The target was a HIT (histidine triad) family hydrolase from Thermoprotei. Its site comprised a largely nonpolar helix face, adjacent strands and a loop bearing charged residues. The effects described here are predictions from a structural model, plausible but untested by experiment.

Target sequence: MKYILSGGGAKCIFCEAVEGDDRKHWVIARSKHSIAVLNIFPYNTAHVMVAPKRHIPRPDLLSRDEVLDLHSLVILVIKAIDREYKPHGYNVGMNIGKVAGAGIESHLHIHVVPRWLGDTNYMPVIGLTKVMPEDLTQTYERIRRSLESVTNTVSTTMEWEDCAEVMQ

Starting 69-residue minibinder: RRRRLVAPIHVYDPKTGSFFVFPYFRDDDDDDDDDDEDRKVLRRLVELYGRNGFRAVVFDDDGRVLDAN

The binder's second strand laid Phe20 and Phe22 against target Val92, while its helix followed the target from Arg64 to Lys79. Each design was made from, and compared with, the best so far, called the working design. Mutations were carried forward only where stated.

Design 1 combined Phe25→Gln, Glu37→Asp, Leu48→Val and Tyr49→Asp. The original residues contacted, respectively, target Pro59 and Asp60; Arg64; Ser72, Ile75 and Ala164; and His71 and Ile75. The set was predicted to destabilize the complex greatly. No reliable binding mode emerged, possibly because shorter side chains left target Ile75 uncovered, although no mutation could be singled out.

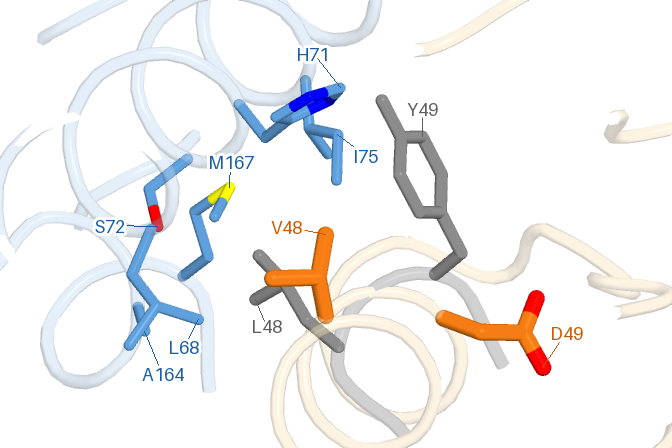
Leu48→Val and Tyr49→Asp overlaid on the earlier pose near target His71 and Ile75, with old side chains gray, new ones orange and target residues blue. Each close-up shows one of several predicted models, with close polar atoms joined by dashes; the text counts only contacts that most of the models share.

Design 2 made Phe25→Val alone, replacing the ring that lay against target Pro59 and Asp60. The predicted effect was positive, and this became the working design. Valine retained the Asp60 contact, and binder Arg26 gained a hydrogen bond to the backbone of target Leu62. Removing the bulky ring probably let the strand settle, despite bringing like charges together.

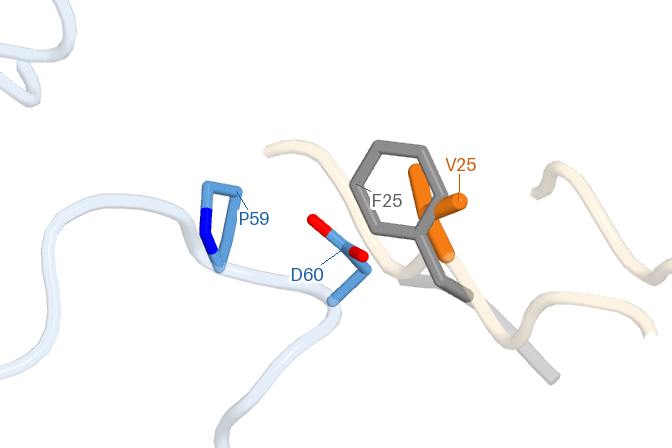
Phe25→Val beside target Pro59 and Asp60.

Design 3 shortened the same residue, which rested on target Asp60, with Val25→Ala. Predicted stability was essentially unchanged. Alanine only grazed target Pro59 and Asp60, suggesting that valine's own packing mattered little.

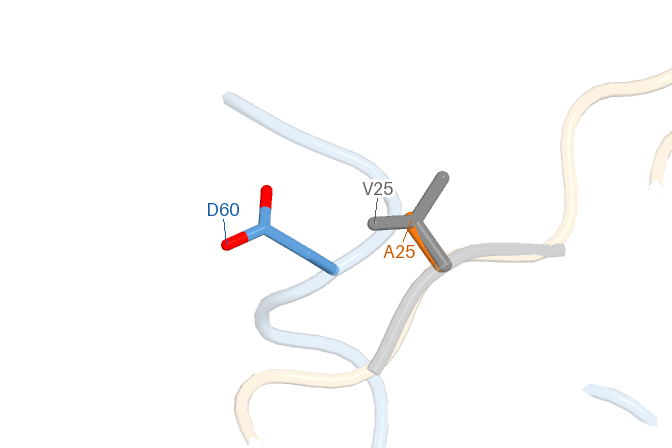
Val25→Ala beside target Asp60.

In design 4, Leu45→Asn altered a helix residue seated against target Val67, Leu68 and His71. The predicted effect was strongly negative. The model could not place the binder with confidence, presumably because a polar amide is costly to bury on this nonpolar patch.

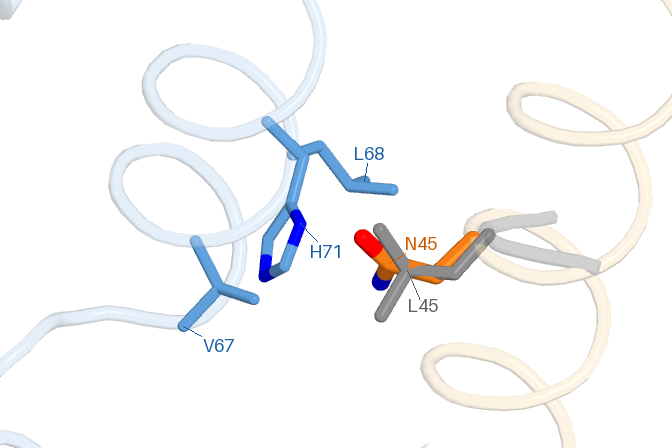
Leu45→Asn overlaid on the earlier pose, with target Val67, Leu68 and His71.

Design 5 introduced Phe54→His in a loop, where phenylalanine just reached target Ile75 and Ile78. This was predicted to destabilize the complex severely. Histidine still brushed Ile78, but the binder shifted: its Thr16 left target His88 and Gly89, and its His10 replaced Ser18 in bonding to the backbone of target Tyr90. The ring's faint contacts hardly explained this; it may have supported the binder's own fold.

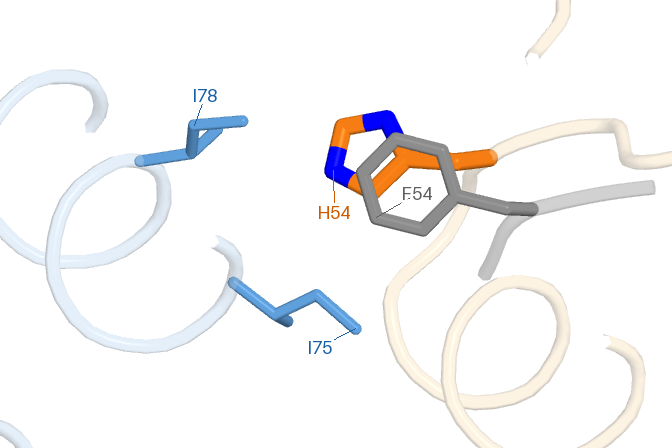
Phe54→His near target Ile75 and Ile78.

Design 6 joined Pro23→Ile, Asp38→Tyr, Val41→Phe and Leu45→Ile. Pro23 had touched target Pro59 and Met94, Asp38 had formed a salt bridge with target Arg64, and Val41 and Leu45 had shared target Leu68. A large destabilization was predicted, and no dependable pose was found. The lost charge pair and crowding by new rings were both possible causes.

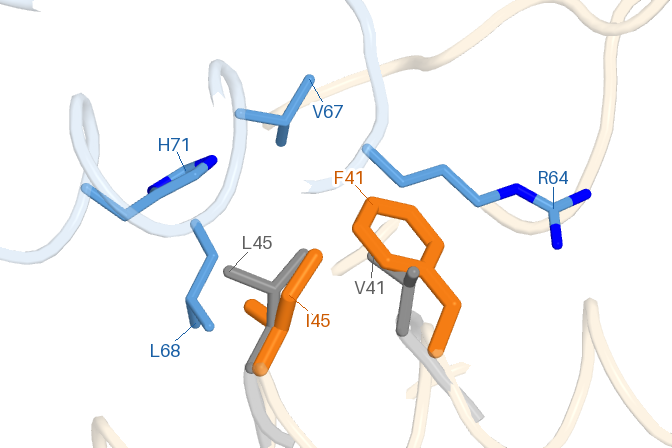
Val41→Phe and Leu45→Ile facing target Arg64, Val67, Leu68 and His71.

Design 7 tested Tyr49→Asn, at a residue that hydrogen-bonded to target His71 and packed against it and Ile75. The predicted effect was sharply negative. Asparagine kept the hydrogen bond but not the packing, and binder Phe22, Val41 and Leu48 also lost contacts. The aromatic ring thus appeared to supply what the bond alone could not.

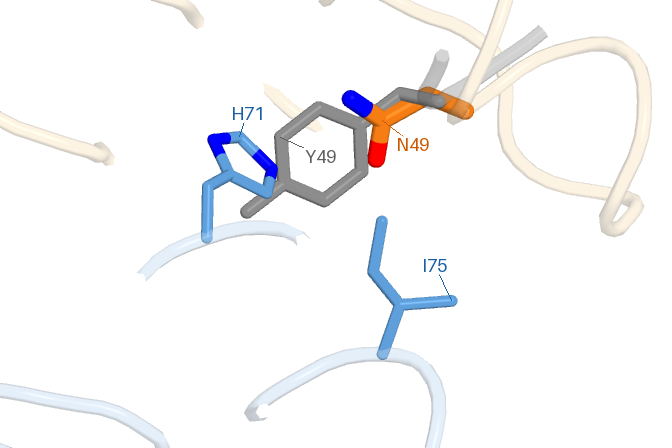
Tyr49→Asn beside target His71 and Ile75.

Design 8 comprised Pro23→Val, Arg26→Lys, Arg44→Asn and Tyr49→Glu. These positions had engaged, in order, target Pro59 and Met94; Leu62 and Arg64; Leu68; and His71 and Ile75. The combination was predicted to destabilize the complex substantially and gave no credible pose. Losing the tyrosine ring may have been enough, given design 7.

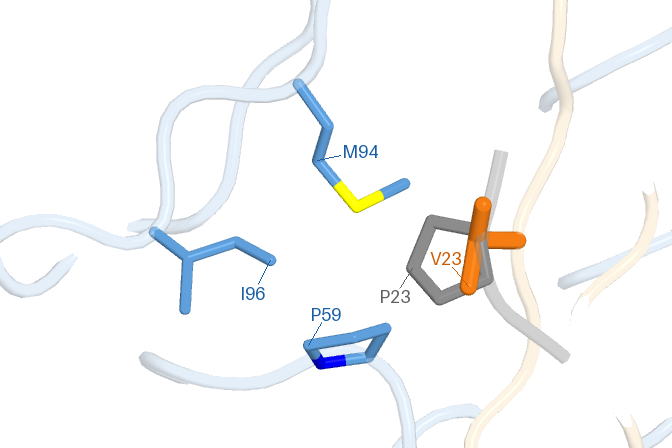
Pro23→Val overlaid on the earlier pose, with target Pro59, Met94 and Ile96.

In design 9, Val41→Ser changed a helix residue lying against target Arg64 and Leu68. The predicted effect was large and negative. Serine held only Arg64, and binder Arg26 lost its bond to target Leu62. Although binder Leu48 now reached Leu68, valine's methyl groups were probably needed to seat this end of the helix.

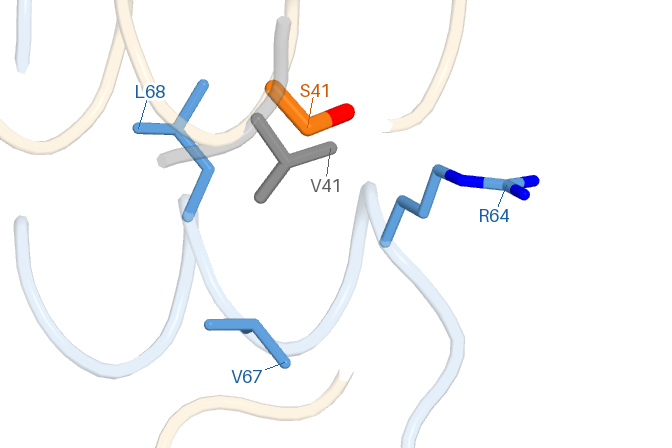
Val41→Ser near target Arg64, Val67 and Leu68.

Design 10 applied Val25→Ser to the strand residue against target Asp60. The predicted effect was neutral. Serine scarcely reached Asp60, so this position seemed to accept small side chains whether polar or not.

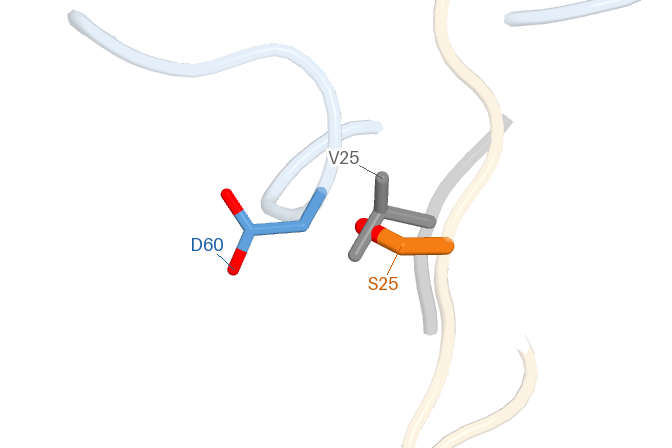
Val25→Ser beside target Asp60.

Design 11 carried Lys15→Tyr, Val25→Ile, Leu45→Phe and Leu48→Ile. Lys15 had skimmed target Asp82, Val25 had touched Asp60, and the leucines had covered the target helix from Val67 to Ile75. Together they were predicted to destabilize the complex greatly, leaving its arrangement uncertain. The leucine replacements remained hydrophobic, so a poorer fit of shape was one possible explanation.

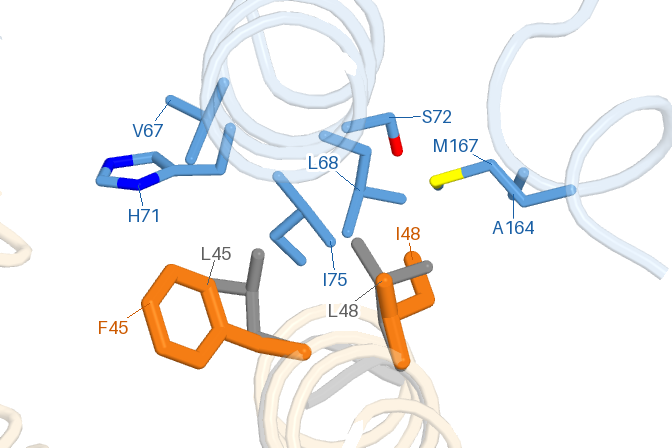
Leu48→Ile and Leu45→Phe facing target Val67, Leu68, His71, Ser72 and Ile75.

Design 12 lengthened a loop residue in marginal contact with target Arg64, through Asp34→Glu. No appreciable change in stability was predicted. Glutamate made a salt bridge and a backbone hydrogen bond with Arg64, but such exposed interactions compete with water, and binder Asp38 already paired with that arginine.

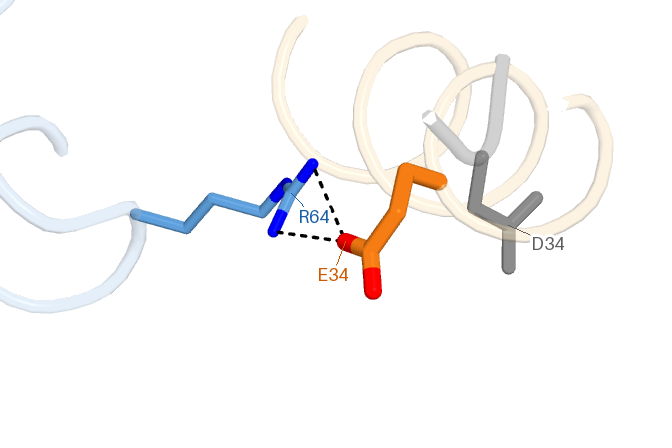
Asp34→Glu beside target Arg64.

Design 13 made Arg3→Met in the first strand, where arginine by then had no persistent target contact. The mutation was predicted to stabilize the complex and entered the working design. Methionine packed against target Pro59 and Asp60. Binder Val25 reached Pro59 and Phe54 settled on target Ile78, while Pro23 lost its contacts. A flexible, uncharged chain probably suited the proline surface better.

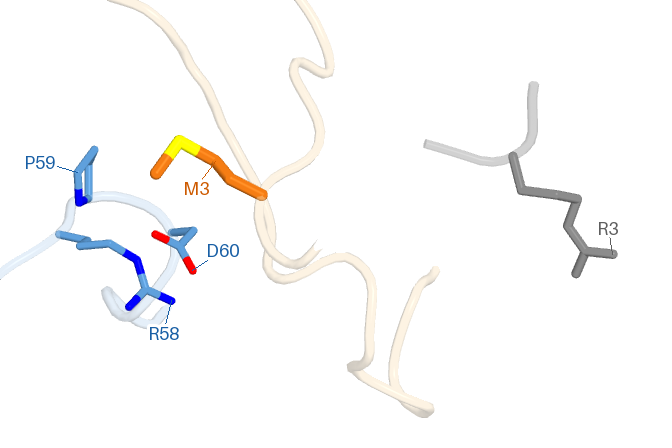
Arg3→Met near target Arg58, Pro59 and Asp60, with the old binder overlaid on the new pose.

Design 14 combined Arg26→Lys, Asp32→Met, Glu37→Trp and Arg44→Lys. Arg26 had bonded to the backbone of target Leu62, Asp32 had grazed target Arg64, Glu37 had rested on it, and Arg44 had lain on target Leu68. The predicted effect was strongly negative. Trp37 and Lys44 kept their partners, but the Leu62 bond disappeared, as did the salt bridge of binder Asp38 and the packing of Val41 on Leu68. The changes seemed collectively to disturb the region around Arg64.

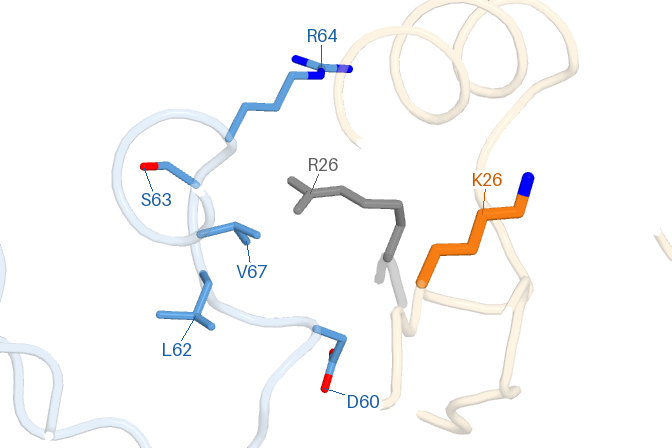
Arg26→Lys near target Asp60, Leu62 and Arg64.

In design 15, Arg26→Ala alone replaced the residue that bonded to target Leu62 and lay along target Arg64. This was predicted to destabilize the complex. Alanine made no lasting contact, and binder Val25 slipped off target Pro59. Arginine's hydrogen bond and packing apparently outweighed the repulsion between the positive charges.

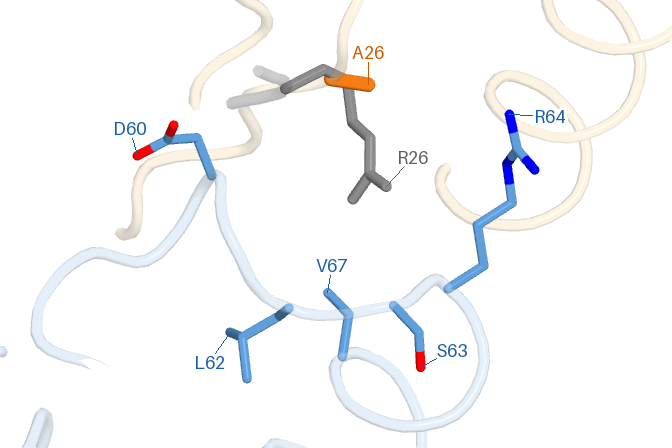
Arg26→Ala near target Asp60, Leu62 and Arg64.

Design 16 introduced Arg2→Asn, His10→Val, Asp35→Arg and Val57→Thr. Only Arg2 had touched the target, lightly, at Asp60. The predicted effect was negative. None of the new residues engaged the target, and binder Asp34 even gained a backbone hydrogen bond to target Arg64, so the contacts left the result unexplained.

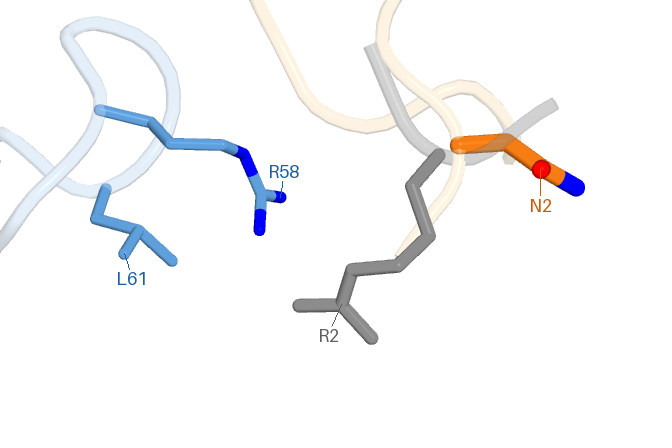
Arg2→Asn near target Arg58 and Leu61.

Design 17 brought together Ile9→Leu, Asp27→Pro, Glu37→Ala and Arg44→Lys. Ile9 had made no consistent contact, Asp27 had sat near the like-charged target Asp60, and Glu37 and Arg44 had touched target Arg64 and Leu68, respectively. The set was predicted to stabilize the complex, and all four mutations were carried forward. Pro27 packed on Asp60, Leu9 brushed target His71, and Ala37 and Lys44 preserved the earlier contacts. Relief of the repulsion between aspartates was a plausible reason, though it was not tested separately.

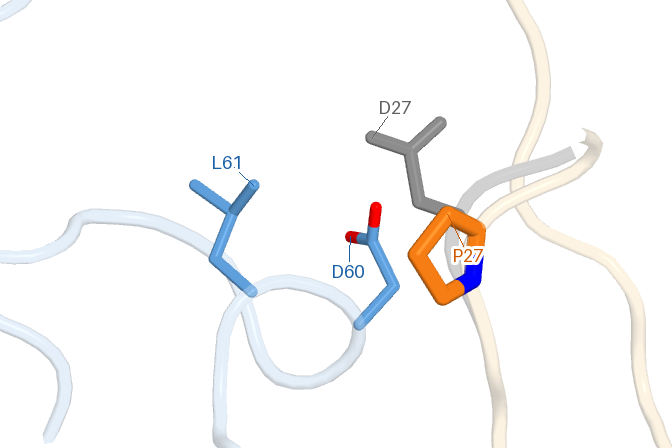
Asp27→Pro beside target Asp60 and Leu61.

Design 18 contained Leu9→Ile, Lys15→Asp, Phe20→Asp and Asp34→Ala. Leu9 and Asp34 had grazed target His71 and Arg64, respectively; Lys15 now paired with target Asp82; and Phe20 covered target Ile78, Tyr90 and Val92. The predicted effect was heavily negative, with no trustworthy pose. Placing carboxylates in a hydrophobic patch and opposite Asp82 probably contributed.

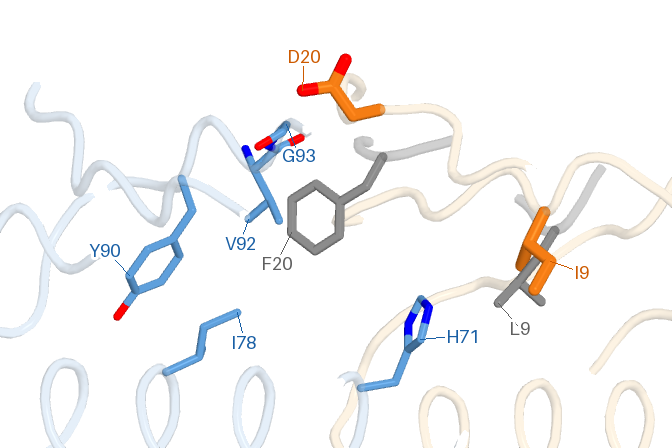
Phe20→Asp and Leu9→Ile near target His71, Ile78, Tyr90 and Val92.

In design 19, Phe22→Gly removed the side chain lodged among target His71, Val92 and Ile110. A major destabilization was predicted. Glycine kept none of these contacts, and binder Phe20 lost target Tyr90. The mutation probably both emptied a hydrophobic pocket and loosened the strand.

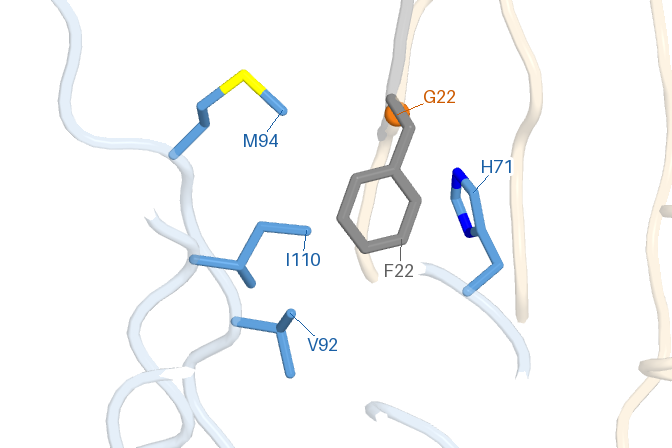
Phe22→Gly near target His71, Val92, Met94 and Ile110.

The best overall was design 17, carrying Arg3→Met, Ile9→Leu, Phe25→Val, Asp27→Pro, Glu37→Ala and Arg44→Lys. It was predicted to form a far more stable complex than the starting binder, with a confidently modelled interface.

Final sequence: RRMRLVAPLHVYDPKTGSFFVFPYVRPDDDDDDDDDADRKVLRKLVELYGRNGFRAVVFDDDGRVLDAN

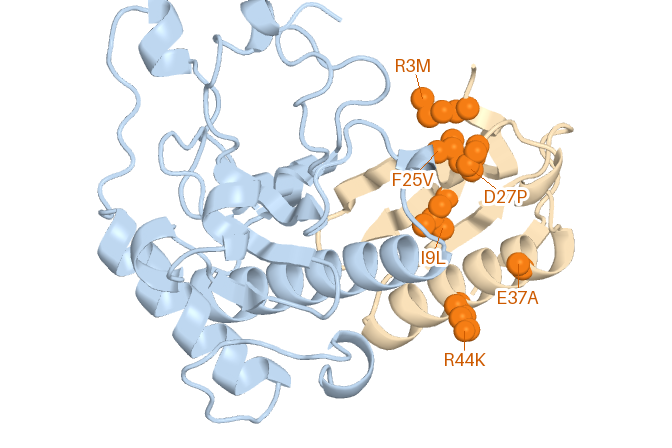
The final complex, with the target pale blue, the binder pale orange and side chains that differ from the start as orange spheres.

Overall, the predictions favored a binder that covered the target's nonpolar surface with aromatic Phe22 and Tyr49 and aliphatic Val41 and Leu45, and that kept Phe54 at its edge. Phe20 and Leu48 appeared to belong to this core, although neither was changed alone. Around it, the best design hydrogen-bonded to the target backbone through Ser18 and Arg26, and paired Asp38 with target Arg64 and Lys15 with target Asp82. Beside target Pro59 and Asp60, the predictions favored methionine at binder position 3, a small residue at 25 and, less certainly, proline rather than an acid at 27. They argued against small or polar replacements in the core, a bulky ring at 25 and the loss of Arg26, and showed no benefit from a further exposed salt bridge to target Arg64.